# A minibinder against a cyanobacterial pentapeptide repeat protein

The binder covered a surface of loops on a pentapeptide repeat protein from Cyanophyceae, where exposed phenylalanines lay among asparagines, lysines and an arginine. Two helices of the 67-residue minibinder rested across these loops.

Target sequence: MNDEQLSIIQKGAIAWNVWRKQNAKDKIDLMKANLKDARLINVDLREAKLIKTDLRKANLFKANLSKANLFRADLREANLLKTNFKGANLFGVDFAKANLLEADFEGANVKGTNFRGAINLRAEQIQVAIFWQEAMYDEPFRKKLGLSK

Starting binder: MSALERFLNLFEKVEKAAKTKEDKEALEEFADKHFNEVWYGYLNGEDEAIEPIIKKLEKLYKKVEKD

Structure prediction before any mutation:
Amino acid sequence: MNDEQLSIIQKGAIAWNVWRKQNAKDKIDLMKANLKDARLINVDLREAKLIKTDLRKANLFKANLSKANLFRADLREANLLKTNFKGANLFGVDFAKANLLEADFEGANVKGTNFRGAINLRAEQIQVAIFWQEAMYDEPFRKKLGLSK
Amino acid sequence: MSALERFLNLFEKVEKAAKTKEDKEALEEFADKHFNEVWYGYLNGEDEAIEPIIKKLEKLYKKVEKD
Repeated sequence: MNDEQLSIIQKGAIAWNVWRKQNAKDKIDLMKANLKDARLINVDLREAKLIKTDLRKANLFKANLSKANLFRADLREANLLKTNFKGANLFGVDFAKANLLEADFEGANVKGTNFRGAINLRAEQIQVAIFWQEAMYDEPFRKKLGLSK
Repeated sequence: MSALERFLNLFEKVEKAAKTKEDKEALEEFADKHFNEVWYGYLNGEDEAIEPIIKKLEKLYKKVEKD
């Protein structure tokens, strides 16, 4: 985890996005960061290393997490309305009680991802992810996807 | 089967096989060190960058199986 980067993102998404534009080639390392309850509306976290990051209850409305590595990140109860997860690694992520309305999962790795208890998830959102048959879903939603238990 | 898929399948096998706290921690440290390289190797179409990492994970699997 990069402590300077943590300090900047804790100031909020506006300060972070300004820093990102000025430092566009920097590798982002927020692995294991505590970002619980963070206000990250419109945040630019493209290609960020977010392995095991705590994002519980974070507000990520319209956040750009495309191509981010979120392996085992905790997104329980997060607001993920219109969040961009295109090409992200979501292996082992926990989305329980997260709002996924209009989140974009195209090409994202959802192997082992926990969607049980997720809110507003639609079949067409998830069927564009890679390994989507191998994620965990509530039983009624599994039936909607055509998956056997 | 892509290198990414082989890596992910093997990772899950090691995860199921790791019973002791020490073996579970070893797998966590492996992921912390290598998973980012695997992911970007895949996104860049560079399976050859992933292959050495798979070999390291195979060695960890053999150790964990014996424990």

All structures and binding outcomes here were predicted by computer, and none was measured. Each candidate was made by substituting binder residues in the best design so far, called the reference, and was compared with that design.

## E12→V and F35→M

In helix 1, E12 lay against target F91 and formed a salt bridge with K111, but also sat near the target's like-charged E134. In helix 2, F35 rested on target F71 and F91. The binder bearing both substitutions was predicted to outperform the starting design and became the reference.

V12 kept only the contact with target F91, while M35 reached both phenylalanines. Removing an acid near target E134 may have helped, as may a more flexible side chain against the rings, but neither substitution was tested alone.

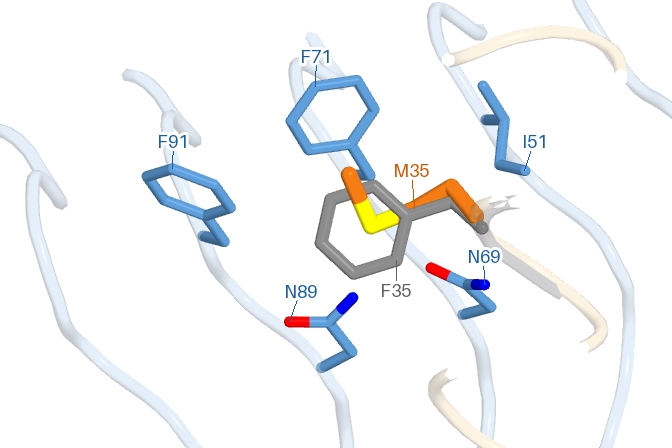
F35→M beside target N69, F71 and F91, with the old side chain in gray, the new one in orange and target residues in blue. Only one of the repeated predictions is pictured each time, with dashes for its possible hydrogen bonds; the description keeps to bonds found in a majority of the models.

## L8→S and D32→N

L8, in helix 1, nestled among target F91, K111 and F131. D32, in helix 2, touched target M31 and paired with the target lysines K32 and K52. This candidate merited a look because it severely impaired predicted binding, and it was dropped.

No reliable bound arrangement emerged. The loss of a hydrophobic side chain, a negative charge or both could have been responsible.

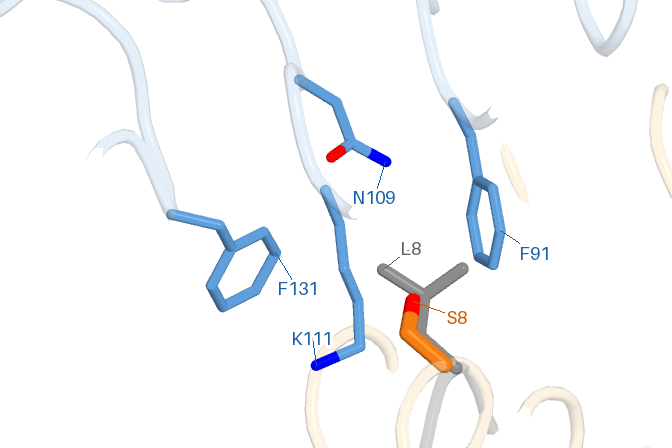
L8→S with target F91, K111 and F131.

## N36→Y

N36, in helix 2, leaned on target K49 and hydrogen-bonded to target N69. Tyrosine here likely disfavored complex formation, so the reference stood.

Y36 touched both residues without making the hydrogen bond, and binder W39 lost contact with target N69. The bulky ring probably suited this polar spot less well than the small amide.

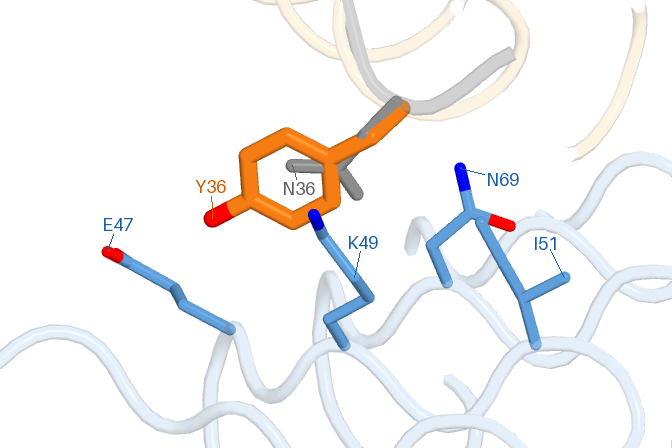
N36→Y with target K49, I51 and N69.

## F11→Y

F11, in helix 1, lay against target F71 and F91. The binder bearing F11→Y performed like the reference in the predictions and was not adopted.

Y11 kept both contacts, which suggested that the ring did the work and the hydroxyl added little.

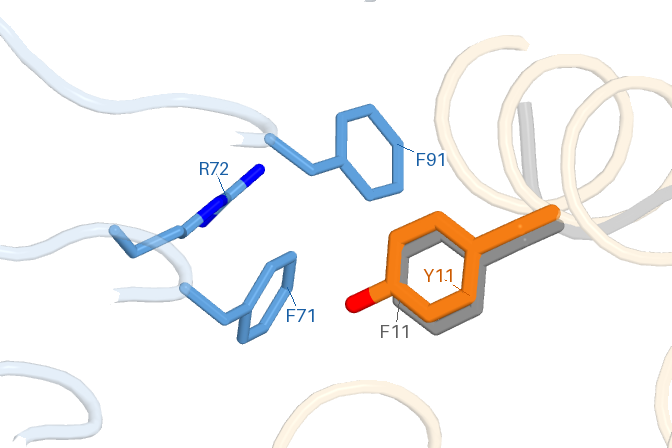
F11→Y with target F71, R72 and F91.

## M35→T and N36→E

M35 spanned target F71 and F91, while N36 met target K49 and N69. The pair was of interest because it weakened modelled binding, and it was set aside.

E36 preserved the contacts of asparagine, but T35 no longer reached target F91. Binder F11 gained contact with target R72, whereas W39 parted from target N69 and Y40 lost its packing against target E47. Threonine may have been too short, although the glutamate could also have contributed.

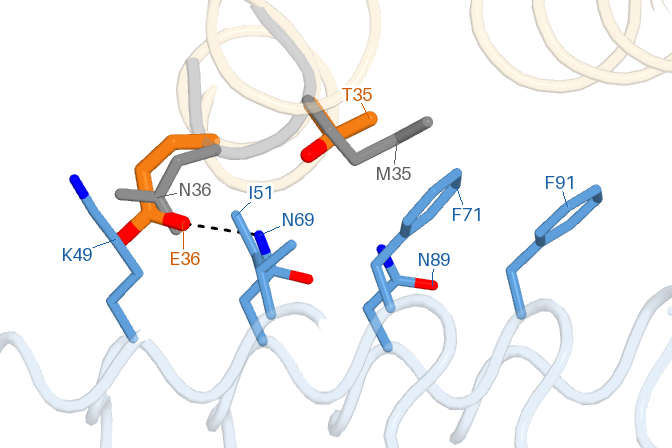
M35→T and N36→E with target K49, N69, F71 and F91.

## E15→K and D32→T

E15, in helix 1, formed a salt bridge with target R72, as D32 did with target K32 and K52. Together these substitutions likely disfavored complex formation, and neither was kept.

K15 put a positive charge beside target R72, and T32 retained only the contact with target M31. Poorer charge matching along this basic edge was a plausible cause, though the share of each substitution remained unknown.

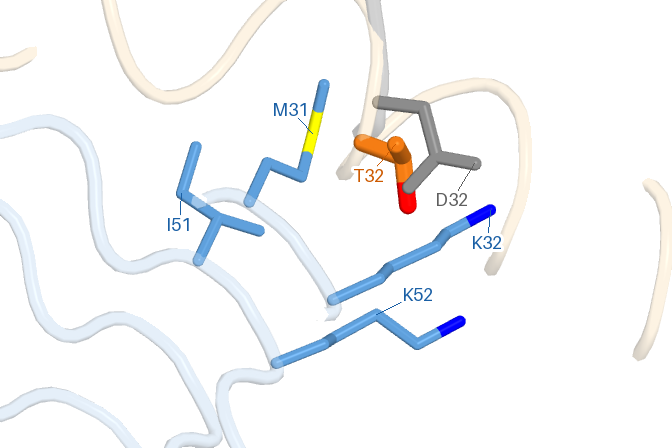
D32→T with target M31, K32 and K52.

## L4→Q and L8→V

In helix 1, L4 only grazed target I130 and F131, whereas L8 sat against target F91, K111 and F131. The binder bearing both substitutions was predicted to fall far short of the reference and was discarded.

It could not be placed on the target with confidence. Valine is shorter than leucine and less suited to a helix, making it the likelier culprit, but an effect of Q4 could not be excluded.

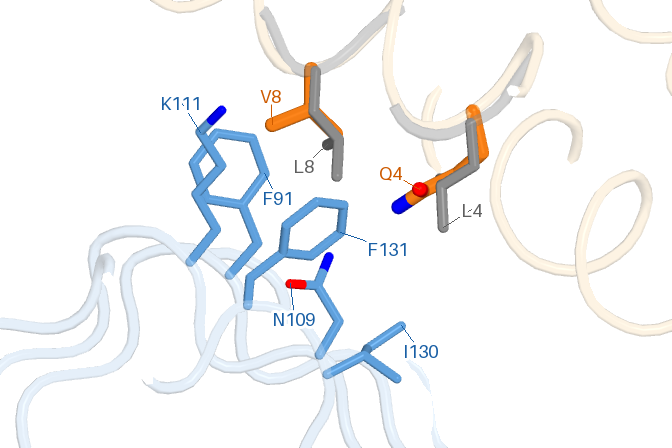
L4→Q and L8→V with target F91, K111, I130 and F131.

## N9→Q and W39→L

N9, in helix 1, hydrogen-bonded to target K111. W39, in helix 2, covered target N69, G87, A88, N89 and N109 and hydrogen-bonded to the G87 backbone. This candidate deserved attention because it sharply reduced predicted binding, and it went no further.

Its position on the target was uncertain. Leucine has neither the broad ring nor the hydrogen-bond donor of tryptophan, a likely explanation that could not be separated from N9→Q.

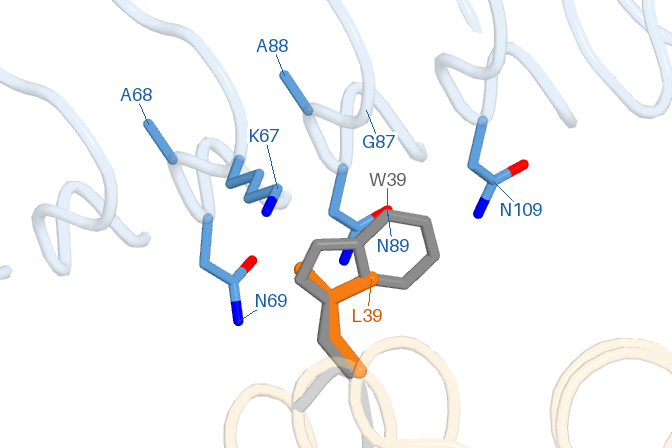
W39→L, overlaid on the earlier design's pose, with target N69, G87, A88, N89 and N109.

## L8→P and N36→H

L8 contacted target F91, K111 and F131, and N36 engaged target K49 and N69. These substitutions likely disfavored complex formation by a wide margin, leaving the reference in place.

No dependable complex was obtained. Proline may have distorted helix 1 as well as removing the leucine's contacts, while the effect of histidine was unresolved.

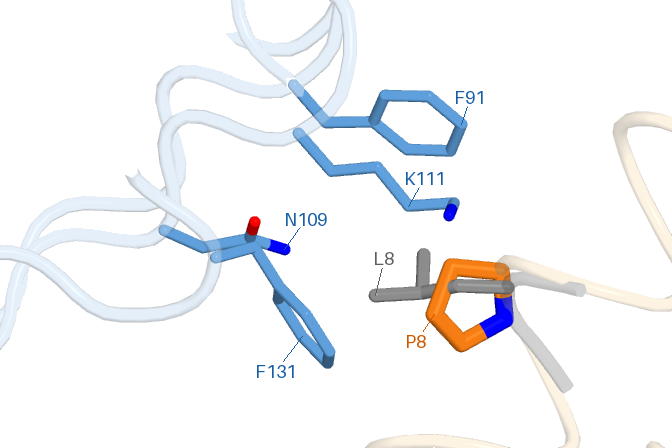
L8→P with target F91, K111 and F131.

## E28→D

E28, in helix 2, formed salt bridges with target K52 and R72. The binder bearing E28→D outperformed the reference in the predictions and replaced it.

In this candidate D28 paired only with target R72, so the contacts did not explain the gain. Perhaps the shorter acid gave up less freedom of movement on binding.

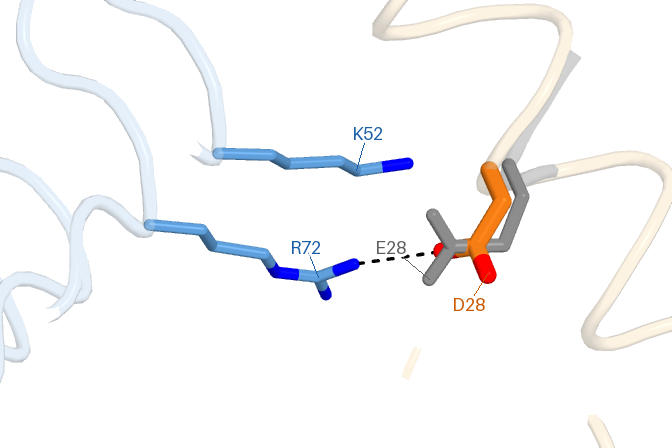
E28→D with target K52 and R72.

## L8→A and D32→G

L8 lay among target F91, K111 and F131, and D32 met target M31, K32 and K52. The pair was notable because it greatly impaired computed binding, and it was rejected.

No convincing binding mode was found. Alanine probably left the hydrophobic patch underfilled, and glycine removed a charge and may have loosened helix 2. Either could have dominated.

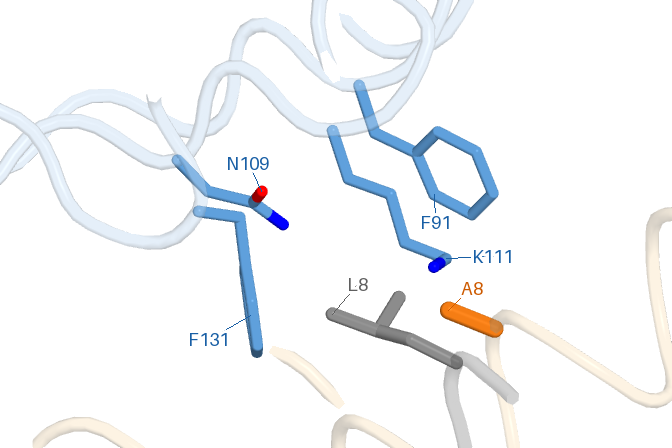
L8→A with target F91, K111 and F131.

## A31→G

A31, in helix 2, rested on target F71. Glycine here likely favored complex formation, and this candidate became the reference.

G31 only brushed target F71, while binder D32 gained packing against target K52. Removing the methyl group may have let the helix settle more snugly, outweighing the usual cost of glycine in a helix.

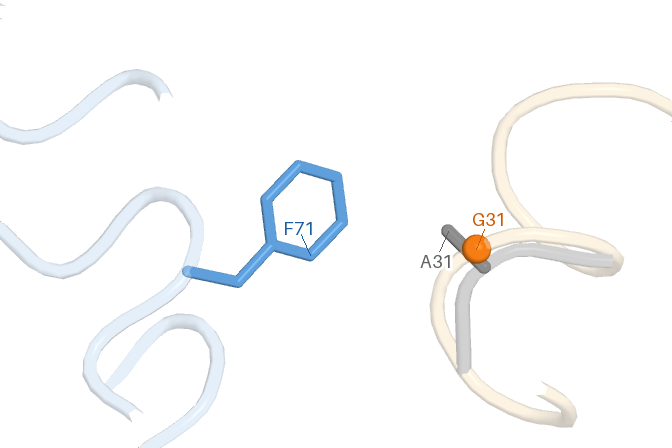
A31→G with target F71.

## K66→A

K66, in helix 3, had no lasting contact with the target. The binder bearing K66→A was predicted to perform like the reference and was not carried forward.

A66 was equally uninvolved, presumably because it lay away from the interface.

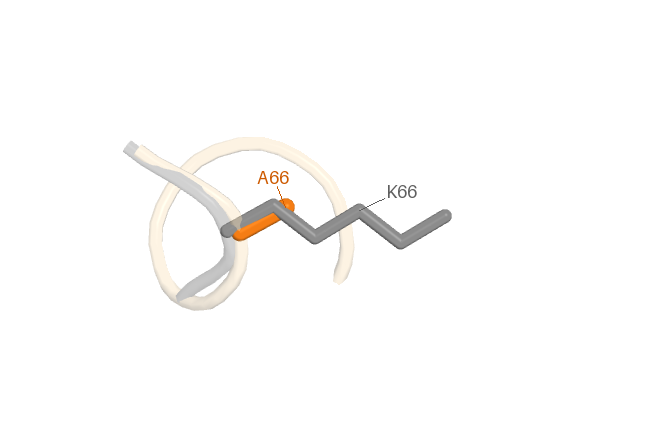
K66→A, with no target residue near enough to draw.

## N9→D

N9 made a hydrogen bond to target K111. The substitution was worth noting because it scarcely moved predicted binding, and asparagine stayed.

D9 formed a salt bridge with target K111 but sat near target E134, and the backbone of binder M35 lost a hydrogen bond to target N69. The gain and the penalties may have cancelled.

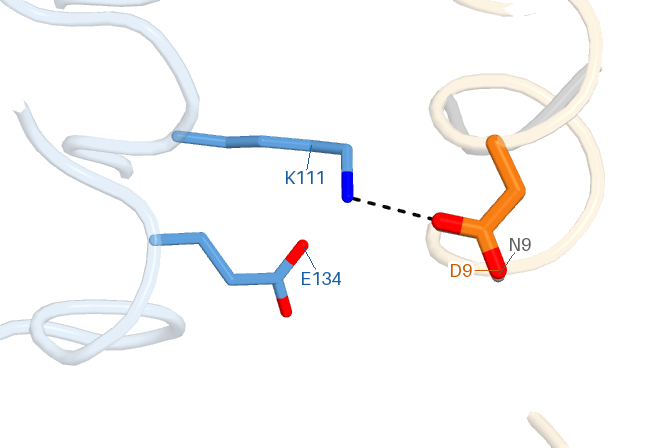
N9→D with target K111 and E134.

## L8→Y

L8 was tucked against target F91, K111 and F131. Tyrosine here was predicted to strongly disfavor complex formation and was not kept.

Y8 retained those partners, touched target N109 and hydrogen-bonded to target N89 and N109, so the contacts alone did not account for the drop. The larger, more polar side chain may have strained the fit. This was the only candidate to isolate position 8.

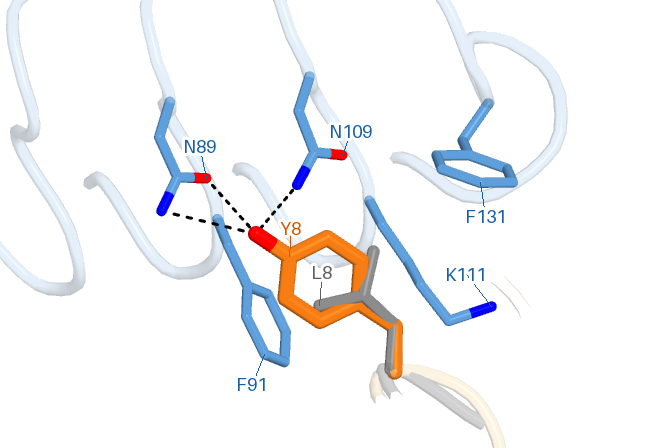
L8→Y with target N89, F91, N109, K111 and F131.

## D23→S and E48→K

Neither D23, in helix 2, nor E48, in helix 3, touched the target consistently. The binder bearing both substitutions roughly matched the reference in predicted binding, and the reference was retained.

S23 and K48 also stayed clear of the target, suggesting that these charges were too remote to matter much.

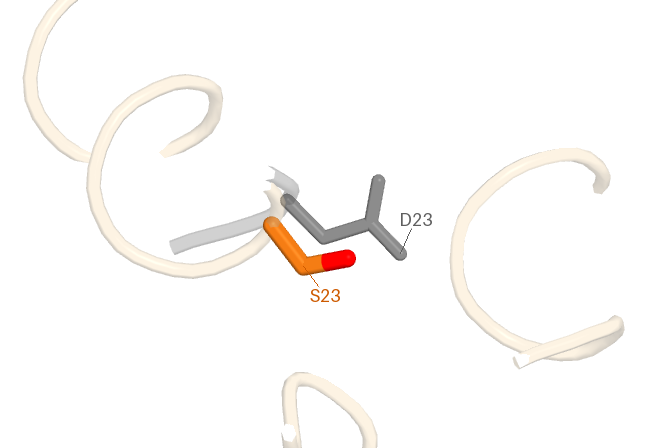
D23→S, with no target residue near enough to draw.

## The design with E12→V, E28→D, A31→G and F35→M

The best design overall carried these four substitutions. It had a confidently modelled interface and was predicted to bind far better than the starting design.

Final binder: MSALERFLNLFVKVEKAAKTKEDKEALDEFGDKHMNEVWYGYLNGEDEAIEPIIKKLEKLYKKVEKD

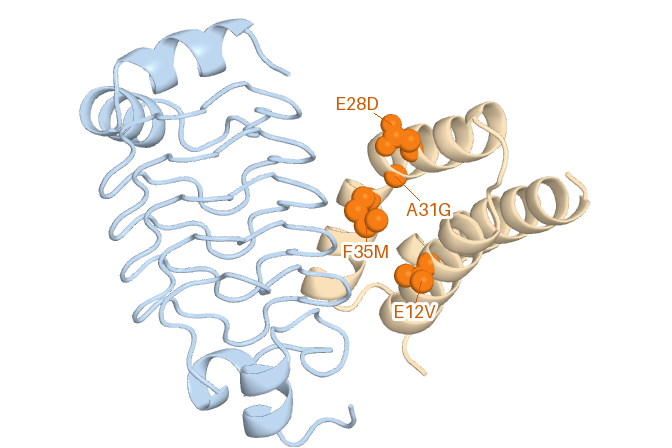
The whole final complex, with the target in pale blue, the binder in pale orange and the side chains that differ from the start as orange spheres.

The predictions favored a hydrophobic face over target F71, F91 and F131, supplied by binder L8, F11, V12 and M35. Position 11 accepted either aromatic ring tried, and glycine beat alanine at 31. Leucine looked the safest choice at 8: every candidate that replaced it fared far worse, though all but one carried a second substitution.

Along the target's asparagine-rich loops, the favored designs kept a small hydrogen-bonding amide at binder position 36 and tryptophan at 39, the latter tested only in a pair. Facing target K32, K52 and R72, they kept acids at 15, 28 and 32. Aspartate was preferred at 28, where it reached both target K52 and R72 in the final complex.

The predictions argued against tyrosine at 8 or 36 and, on the evidence of paired substitutions, against a short polar residue at 35 or stripping acids from the basic edge. Adding an acid at 9, near both target K111 and E134, brought no predicted benefit, nor did the substitutions away from the interface.